Substitutions in a nanobody designed against a TetR-type protein

The target is an HTH tetR-type domain-containing protein from Myxococcia.

Target sequence: MSLICQSVIMRNPSDPKREAILAASLVQFSRYGYRRTSMADIAKETGSSRASLYSYFENKEEIFRSLSGMLHEQSLAKAESSLKEAASGHPIASCIEEAILGRFTSFHKIVSQSAHGAEIYDENNRLCGELVVSSSARFREMLTKALSAATRAGEIDLRSAGLTAPSAAELIHLSATGLKQHAPDVETLEKRVRSFVRVFFAGLAR

Starting nanobody, numbered sequentially along the chain: QVQLVETGGGLVQPGGSLRLSCTASGFTGNPLYMTWYRQAPGKQRELVAVIFEDGSLANYTDSVRGRFTISRDNTKNMVYLQMNSLKPEDTAVYYCNVGSSSSWGQGTQVTVSS

Co-folded model of the target and the binder:
């Protein structure tokens, strides 16, 4: 469940101004580009004074890192929710398909739906590399847990494929990373992920 | 090509309410975010509100926070703006947008006047 789901339930976090700044900054970076956007532009977009903006963020790099962090957390929450459906009896292949899409779709939309998407992608890698690494590790841990549970339940057979749950999770993550980087839009990403998952799990069902 | 059609504007007295609607067509899939902007005569277009795909990140410029509510219907690619406690300063043409589209609709006029 994301922070915004809490606000939709009628109770906001104690820092709604910070979230407003992050949301407006995403709109600004998407429309005009990261490099062309100044702190003054962001303050204007939020209707805030510069002094108010600076009370939350020292510079636009900090805003970008915070925005990236928020988006990663939201994507991981979506992935976790999808994987929890396996405990409700949904097939593990379907849960992992939805988890991959939940993990990657928001960032892919930013890249594919924005005139400045390539710049945002490059800046995310340059400014937020350690966050990308830590978020990816958390996603692999979620996949490992789900694959372990599916194996214990007898739904899949990793051993016959020469895999452990961690190594299968790593293969899934690395493959999905490749699929997103070459997809020109979300529909293509979804089609590729669906095909990949189908083939991957066919190899585990024997 | 993205096409945007705004409706729901009108003349209203201070303190009144209006509900704006926007239909987006020609956009494939669900946009990551949808926005409302407004433009008063002689002024630059300014962001009013933004809402992200699942409705969970709805945010507003300071001048409308607490008075306006943005919402969206992903099944119809529609975005709405409920405007309450309207003030003369809210007088403007209101425009929606999807993602960072360079296409704009004709907008819908909101006039708040006693």
């Amino acid at each position: 469940m994301s922070l915004i789901c809490q606000s939709v339930i009628m109770r906001n976090p104690s820092d709604p101004k910070r979230e407003a700044i992050l949301a407006a900054s995403l709109v600004q970076f998407s429309r005009y580009g990261y490099r062309r956007t100044s702190m003054a532009d962001i303050a204007k977009e939020t209707g805030s004074s510069r002094a108010s903006l600076y009370s939350y963020f020292e510079n636009k790099e900090e805003i970008f890192r915070s925005l990236s962090g928020m988006l990663h957390e939201q994507s991981l929450a979506k992935a976790e929710s999808s994987l929890k459906e396996a405990a409700s009896g949904h097939p593990i292949a379907s849960c992992i398909e939805e988890a991959i899409l939940g993990r990657f779709t928001s960032f892919h939309k930013i890249v594919s739906q924005s005139a400045h998407g390539a710049e945002i992608y490059d800046e995310n890698n340059r400014l937020c590399g350690e966050l990308v690494v830590s978020s990816s590790a958390r996603f692999r841990e979620m996949l490992t847990k789900a694959l372990s549970a599916a194996t214990r339940a007898g739904e899949i057979d990793l051993r016959s494929a020469g895999l452990t749950a961690p190594s299968a999770a790593e293969l899934i993550h690395l493959s999905a990373t490749g699929l997103k980087q070459h997809a020109p839009d979300v529909e293509t990403l979804e089609k590729r992920v669906r095909s990949f998952v189908r083939v991957f799990f066919a190899g585990l069902a024997r | 090509q993205v096409q945007l059609v705004e409706t729901g504007g009108g003349l209203v007295q201070p303190g009144g309410s209006l509900r704006l609607s926007c239909t987006a067509s020609g956009f494939t899939g669900n946009p990551l975010y949808m926005t409302w902007y407004r433009q008063a005569p002689g002024k630059q277009r300014e962001l009013v509100a933004v809402i992200f795909e699942d409705g969970s990140l709805a945010n507003y410029t300071d001048s409308v926070r607490g008075r306006f509510t943005i919402s969206r219907d992903n099944t119809k690619n529609m975005v709405y703006l409920q405007m309450n406690s309207l003030k003369p300063e809210d007088t403007a043409v209101y425009y929606c947008n999807v993602g960072s589209s360079s296409s704009w609709g004709q907008g819908t006029q909101v006039t708040v006047s006693s």

All structures and binding changes here come from a computational model, and none is measured.

Round 1 makes the substitutions N30S+E53D in the binder. N30 in CDR1 has a backbone hydrogen bond to target K109, and E53 in CDR2 forms a salt bridge with the same lysine. With N30S+E53D, predicted binding is up, and the variant becomes the parent sequence. Both interactions persist and binder S30 adds a backbone hydrogen bond to target Q113, although binder T61 loses its bond to target T46. The shorter aspartate may hold its charge in place more firmly, but either substitution could be responsible.

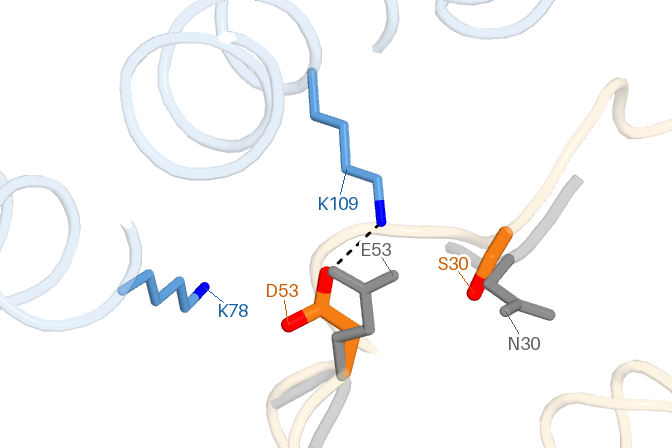
N30S+E53D, with old side chains in gray, new ones in orange and target K78 and K109 in blue. Only one of the repeated predictions is pictured each time, with dashes for its possible hydrogen bonds; a bond that most other predictions lack is treated as absent in the text.

Round 2 tests D53N+S100A. Binder D53 pairs with target K109, while S100 in CDR3 rests against target S30 and R31 and hydrogen bonds to the backbone of Q113 and A115. Binding drops sharply, according to the model, and the parent sequence stays. The variant cannot be placed reliably on the target. Neutralizing the lysine's partner is a plausible cause, though the serine hydroxyl is lost too.

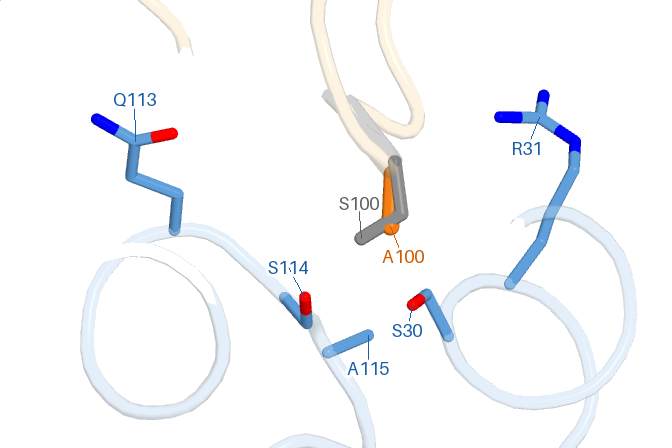
S100A overlaid on the parent's pose, with target S30, R31, Q113 and A115.

Round 3 introduces F52R+S100G. F52 in CDR2 lies against target A23 and L26, and binder S100 against target S30 and R31. With this pair, the binder is predicted to end up binding far worse, and neither change is kept. No dependable pose emerges, but a charged arginine would probably suit the ring's nonpolar surroundings poorly.

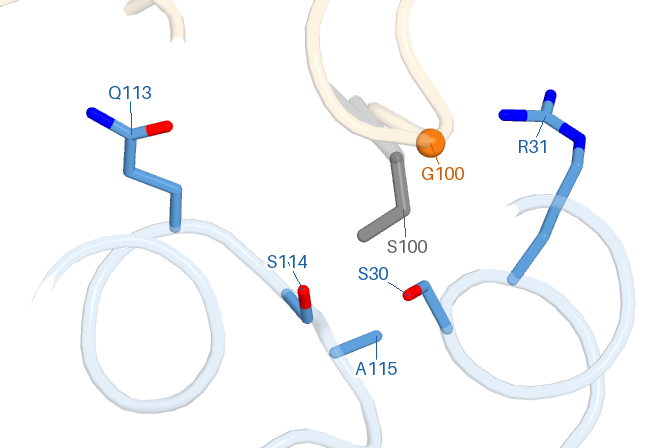
S100G overlaid on the parent's pose, with target S30, R31, Q113 and A115.

Round 4 makes L32F+N59S. L32 in CDR1 touches target S106, K109 and I110, with a backbone hydrogen bond to Q113. N59 in CDR2 touches target A20 and A23 and hydrogen bonds to the A20 backbone. The interface after L32F+N59S is predicted to be more stable, and both substitutions enter the parent sequence. F32 keeps the leucine's contacts and also reaches target L26, while S59 retains only those with A20. Binder Y33, T61 and D62 gain hydrogen bonds to target S30, T46 and S48, respectively. The larger ring may fill the space between target L26 and I110 better, though its share of the gain is unknown.

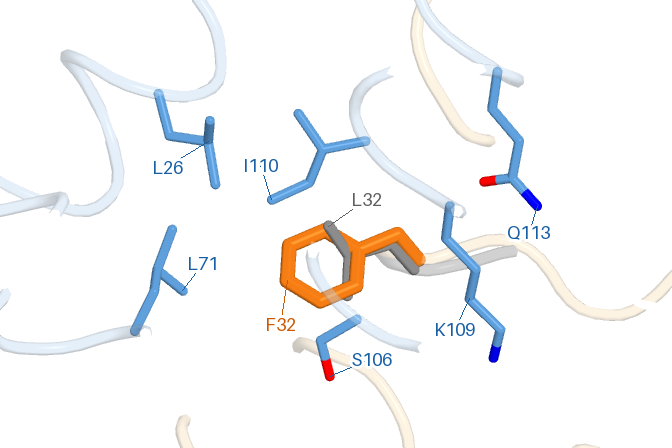
L32F among target L26, L71, S106, K109, I110 and Q113.

Round 5 tests S30W+F32D. Binder S30 and F32 both make backbone hydrogen bonds to target Q113, and the ring sits among target L26, S106, K109 and I110. Modelled engagement of the target wanes greatly, so the parent sequence stands. The model finds no convincing arrangement for the complex. Burying a carboxylate beside leucine and isoleucine is likely to be costly, and the tryptophan may also crowd the loop.

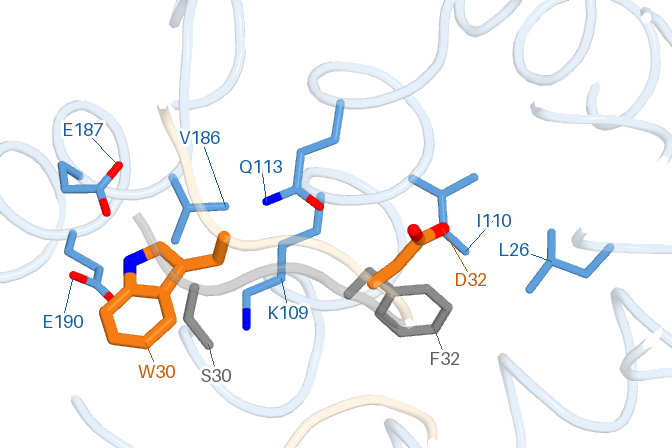
S30W+F32D overlaid on the parent's pose, with target L26, K109, I110, Q113 and E187.

Round 6 makes the single substitution L57F in CDR2, where the leucine touches target E19 and M70. The computed result is tighter binding, and F57 joins the parent sequence. The ring keeps those neighbors and adds target A23 and Q74, while binder F52 now reaches target M70 and L71. Broader packing by the neighboring rings seems to outweigh the hydrogen bonds lost at binder Y33, D62 and S100.

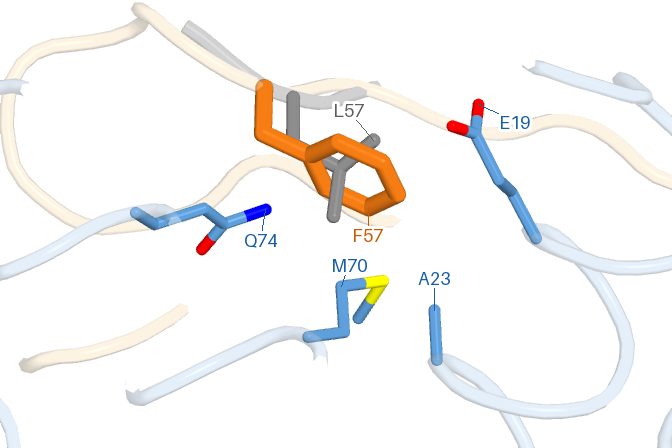
L57F beside target E19, A23, M70 and Q74.

Round 7 applies S100G alone, removing the binder side chain that rests on target S30 and R31. Predicted binding is flat against the parent sequence, which is retained. G100 only grazes target R31, so the serine's packing appears dispensable. This points to F52R as the main problem in round 3, although the parent sequence was different then.

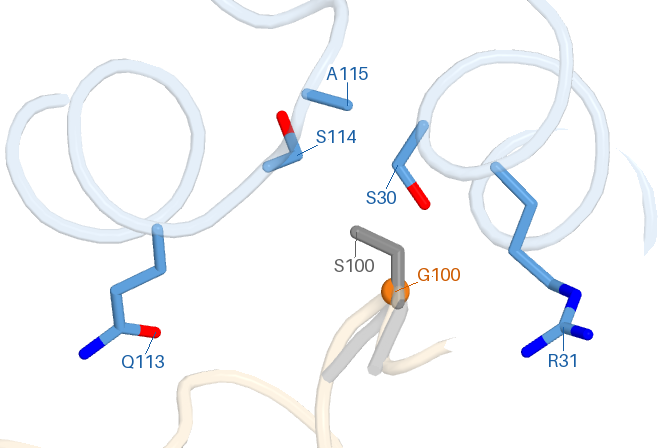
S100G with target S30, R31, Q113, S114 and A115.

Round 8 combines S100G+S101A in CDR3. Binder S100 touches target S30 and R31, and S101 has a backbone hydrogen bond to that arginine. Binding holds about steady in the model, and the parent sequence stays. G100 just brushes target Q113, and A101 has no consistent partner, suggesting that neither serine contributes much.

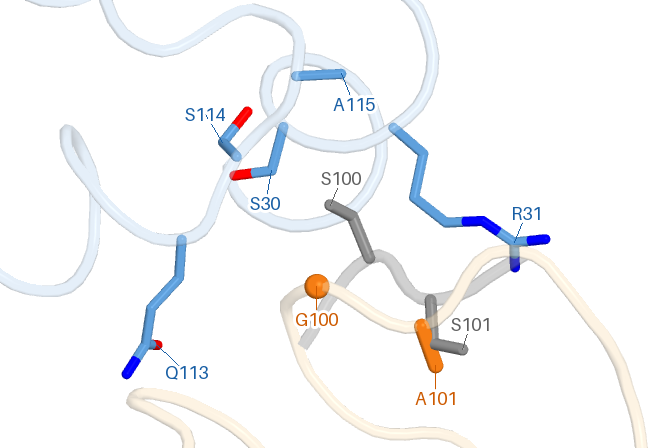
S100G+S101A with target S30, R31, Q113, S114 and A115.

Round 9 tests F32L+D53W. In the current parent sequence, F32 contacts target L26, L71, S106, K109 and I110, while D53 forms salt bridges with target K78 and K109 and a hydrogen bond with S106. The binder is expected to end up binding far worse, and the variant is set aside. L32 no longer reaches target L26, L71 or S106, and W53 merely leans on S106. Reduced packing and lost charge pairing probably both matter, but this round cannot separate them.

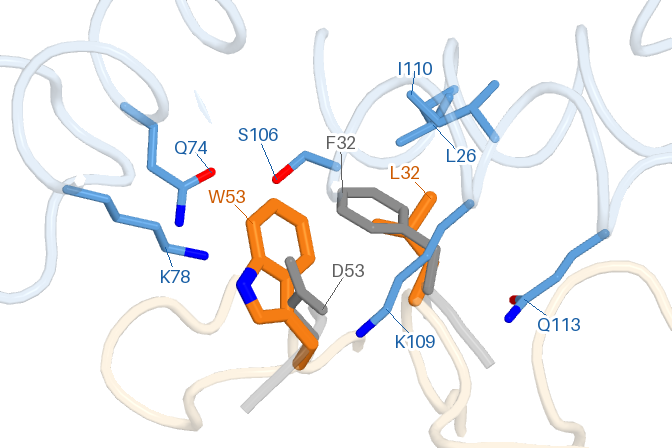
F32L+D53W with target L26, K78, S106, K109 and I110.

Round 10 makes S56T+S101T. S56 in CDR2 has no regular target contact, and binder S101 makes its backbone hydrogen bond to target R31. The modelled interface is about as stable as before, leaving the parent sequence in place. T56 still lacks a partner, T101 keeps the bond, and binder N97 gains one to target R31. The added methyl groups apparently find little to touch.

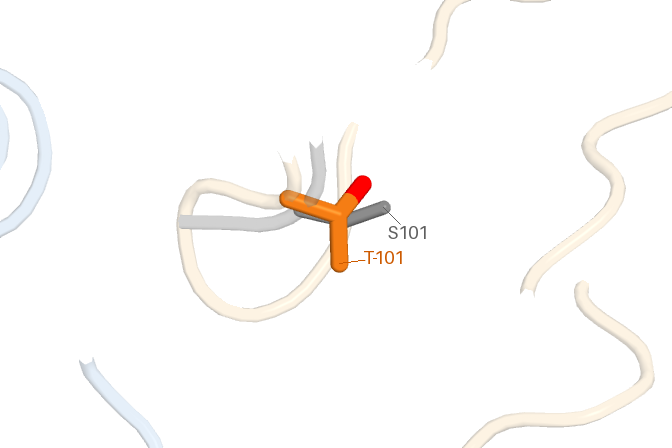
S101T on the binder, with no target residue near enough to draw.

Round 11 introduces F32G+D53W, replacing the ring that lies against target L26, L71 and I110 and the aspartate paired with target K78 and K109. Predicted engagement of the target falls steeply, and the parent sequence is kept. No trustworthy pose is available to show new contacts. Glycine would presumably leave a cavity, and tryptophan cannot balance the lysines' charge.

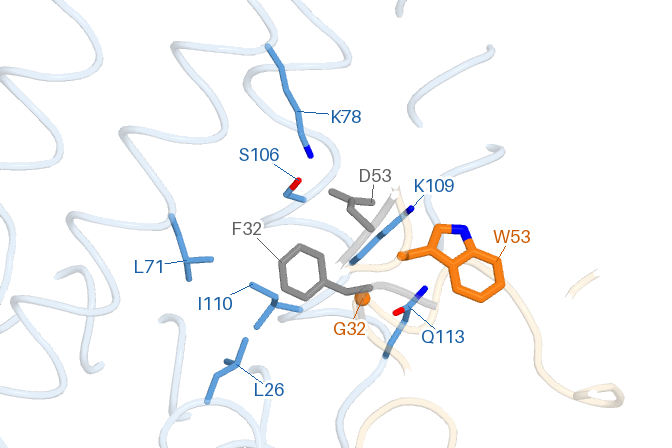
F32G+D53W overlaid on the parent's pose, with target L26, L71, K78, K109 and I110.

Round 12 tests S59N, restoring the starting residue where binder S59 touches target A20. The calculation gives weaker binding, so serine stays. N59 contacts target E19 as well as A20, but binder F52 loses touch with target A23, and binder D53 loses its hydrogen bond to target S106. The longer side chain may nudge CDR2 out of position. This single change suggests that N59S contributed to the gain in round 4.

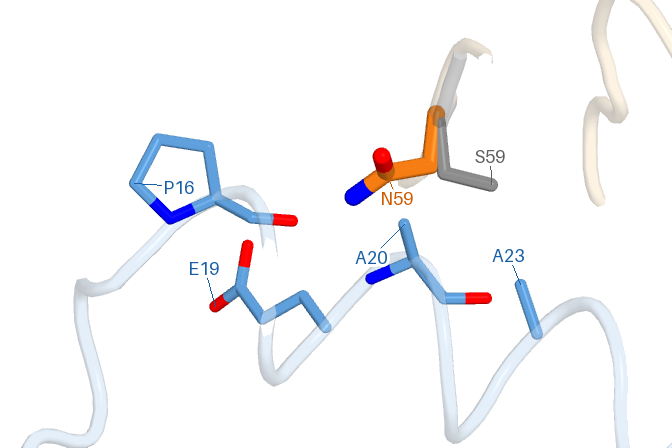
S59N beside target P16, E19, A20 and A23.

Round 13 makes F27I+S100D. F27 in CDR1 lies against target Q113, and binder S100 against target S30 and R31. With these substitutions, predicted binding is roughly level, and the parent sequence remains. I27 makes no lasting contact, whereas D100 keeps the serine's neighbors and hydrogen bonds to the backbone of target A115. Both positions may be tolerant, or a loss and a gain may cancel.

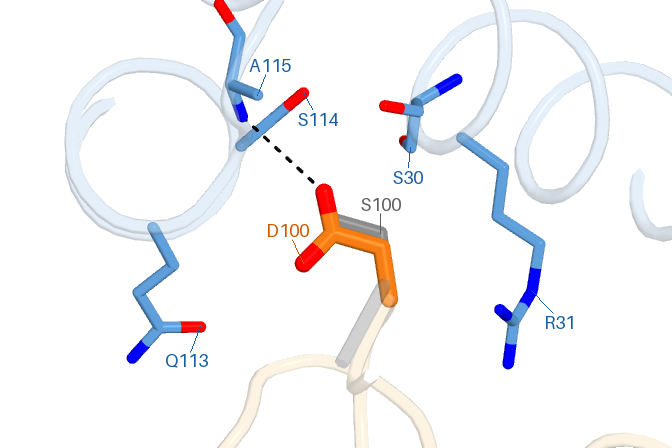
S100D with target S30, R31, Q113, S114 and A115.

Round 14 tries G29A+F57L. G29 in CDR1 skims target E187, and binder F57 covers target E19, A23, M70 and Q74. Binding drops, according to the model, and the parent sequence is unchanged. A29 lightly touches target Q113 and V186, while L57 gives up A23 and Q74. Binder F27 also leaves target Q113, and binder D53 loses its bond to target S106. Given round 6, removal of the ring at position 57 is the likelier cause.

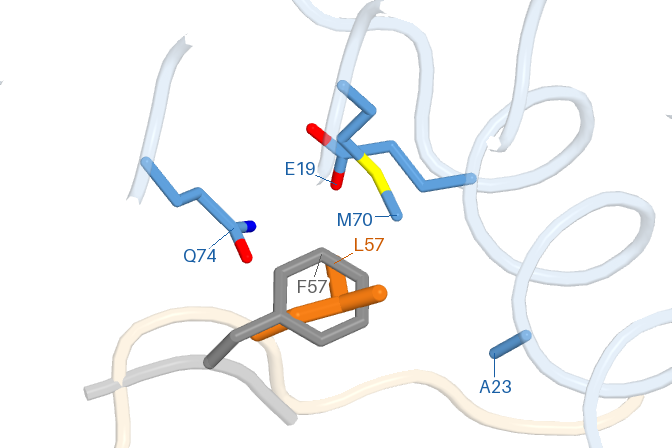
F57L beside target E19, A23, M70 and Q74.

Round 15 tests G99A in CDR3, where the glycine has only a glancing contact with target R31. The binder ends up with about the same predicted binding, and the substitution is not adopted. A99 makes a similarly faint contact with target Q113, so the methyl group seems to fit without adding useful packing.

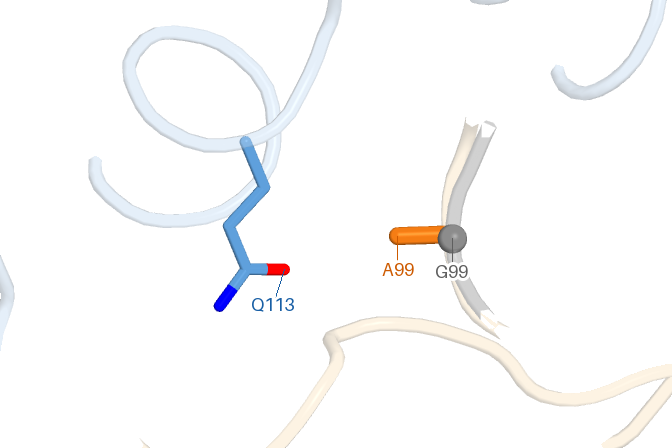
G99A near target Q113.

Round 16 combines F32L+S100W. Binder F32 sits among target L26, L71, S106, K109 and I110, and binder S100 adjoins target S30 and R31. The resulting interface is predicted to be much less stable, and the parent sequence stands. W100 hydrogen bonds to target S30 and spreads over I110, Q113 and S114. Meanwhile L32 loses target L26 and L71, binder F52 loses target A23 and M70, and binder F27 loses target Q113. The leucine may underfill its site, the tryptophan may displace the binder, or both.

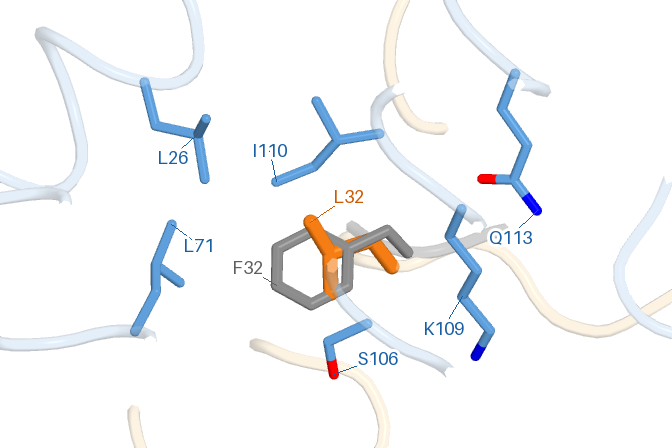
F32L among target L26, L71, S106, K109, I110 and Q113.

Round 17 makes G29N+S30T. Binder G29 scarcely reaches target E187, and binder S30 has backbone hydrogen bonds to target K109 and Q113. Modelled engagement persists essentially unchanged, and the parent sequence is retained. T30 preserves those bonds, N29 brushes target Q113 and D185 through E187, and binder F27 slips off Q113. Bonds made through the backbone can plausibly survive such a modest change of side chain.

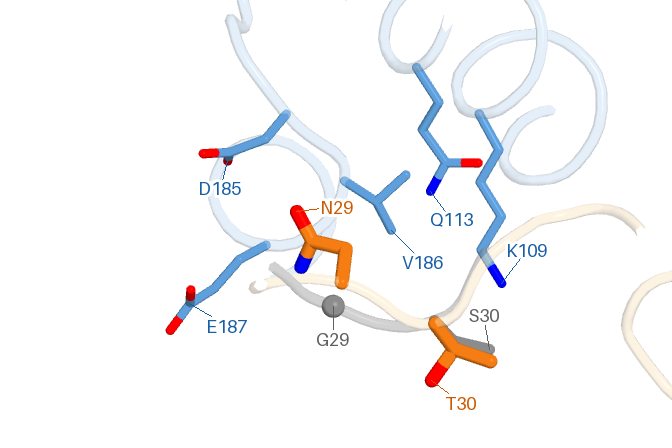
G29N+S30T with target K109, Q113, D185, V186 and E187.

Round 18 tests F32Y+S59N. The neighbors of binder F32 include target L26, L71 and I110, and binder S59 touches target A20. Computed binding is far weaker, and the variant is discarded. N59 adds contacts with target E19 and A23 and a hydrogen bond to the A20 backbone. However, Y32 loses target L71, binder F52 loses target M70 and L71, and binder Y33 loses target L26. S59N alone costs less in round 12, so the tyrosine hydroxyl probably adds a penalty in this largely nonpolar site.

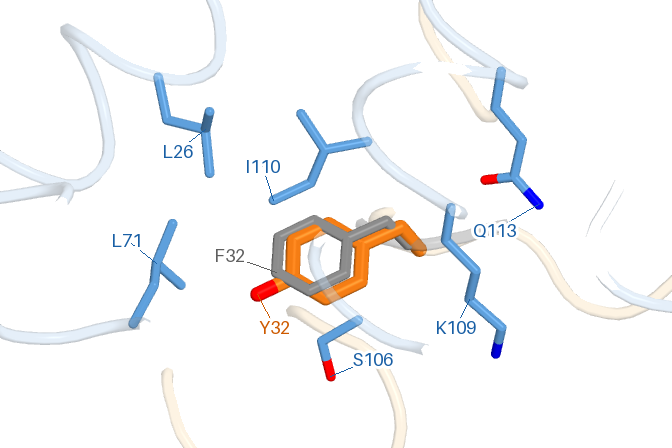
F32Y among target L26, L71, S106, K109, I110 and Q113.

The best design is the parent sequence established in round 6, carrying N30S+L32F+E53D+L57F+N59S. It is predicted to bind far better than the starting nanobody, and its interface is modelled with confidence.

Final sequence: QVQLVETGGGLVQPGGSLRLSCTASGFTGSPFYMTWYRQAPGKQRELVAVIFDDGSFASYTDSVRGRFTISRDNTKNMVYLQMNSLKPEDTAVYYCNVGSSSSWGQGTQVTVSS

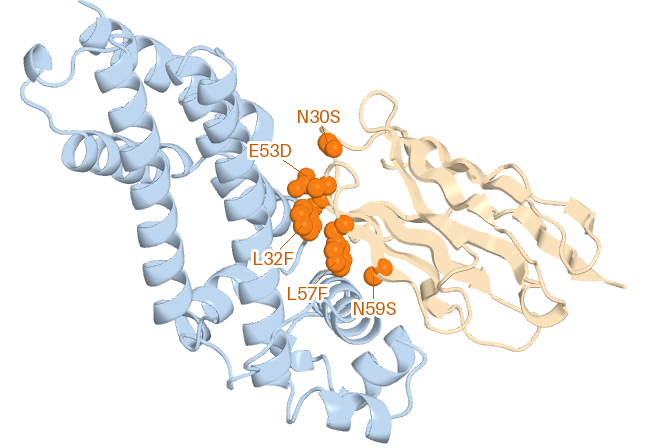
The whole final complex, with the target in pale blue, the binder in pale orange and side chains that differ from the start as orange spheres.

Against this target, the predictions favor aromatic packing from CDR1 and CDR2 onto the helices. Binder F32 meets target L26, L71 and I110, F52 spans target A23, L26, M70, L71 and Q74, and F57 extends that patch to target E19. Beside these rings they favor an aspartate at binder position 53, paired with target K78 and K109, and a small serine at 59, facing target A20. Serine or threonine at binder position 30 preserves the backbone bonds to target K109 and Q113. The preferences at 57 and 59 rest on single substitutions, whereas the others are inferred from pairs.

Modest changes at binder positions 29, 56 and 99 through 101 appear to offer little. The predictions argue against shrinking F32 or making it more polar, putting arginine at 52, removing the charge at 53, and returning to leucine at 57 or asparagine at 59. Tryptophan at 30 or 100 is also suspect, and new contacts at one position are best judged by whether the central phenylalanines keep theirs.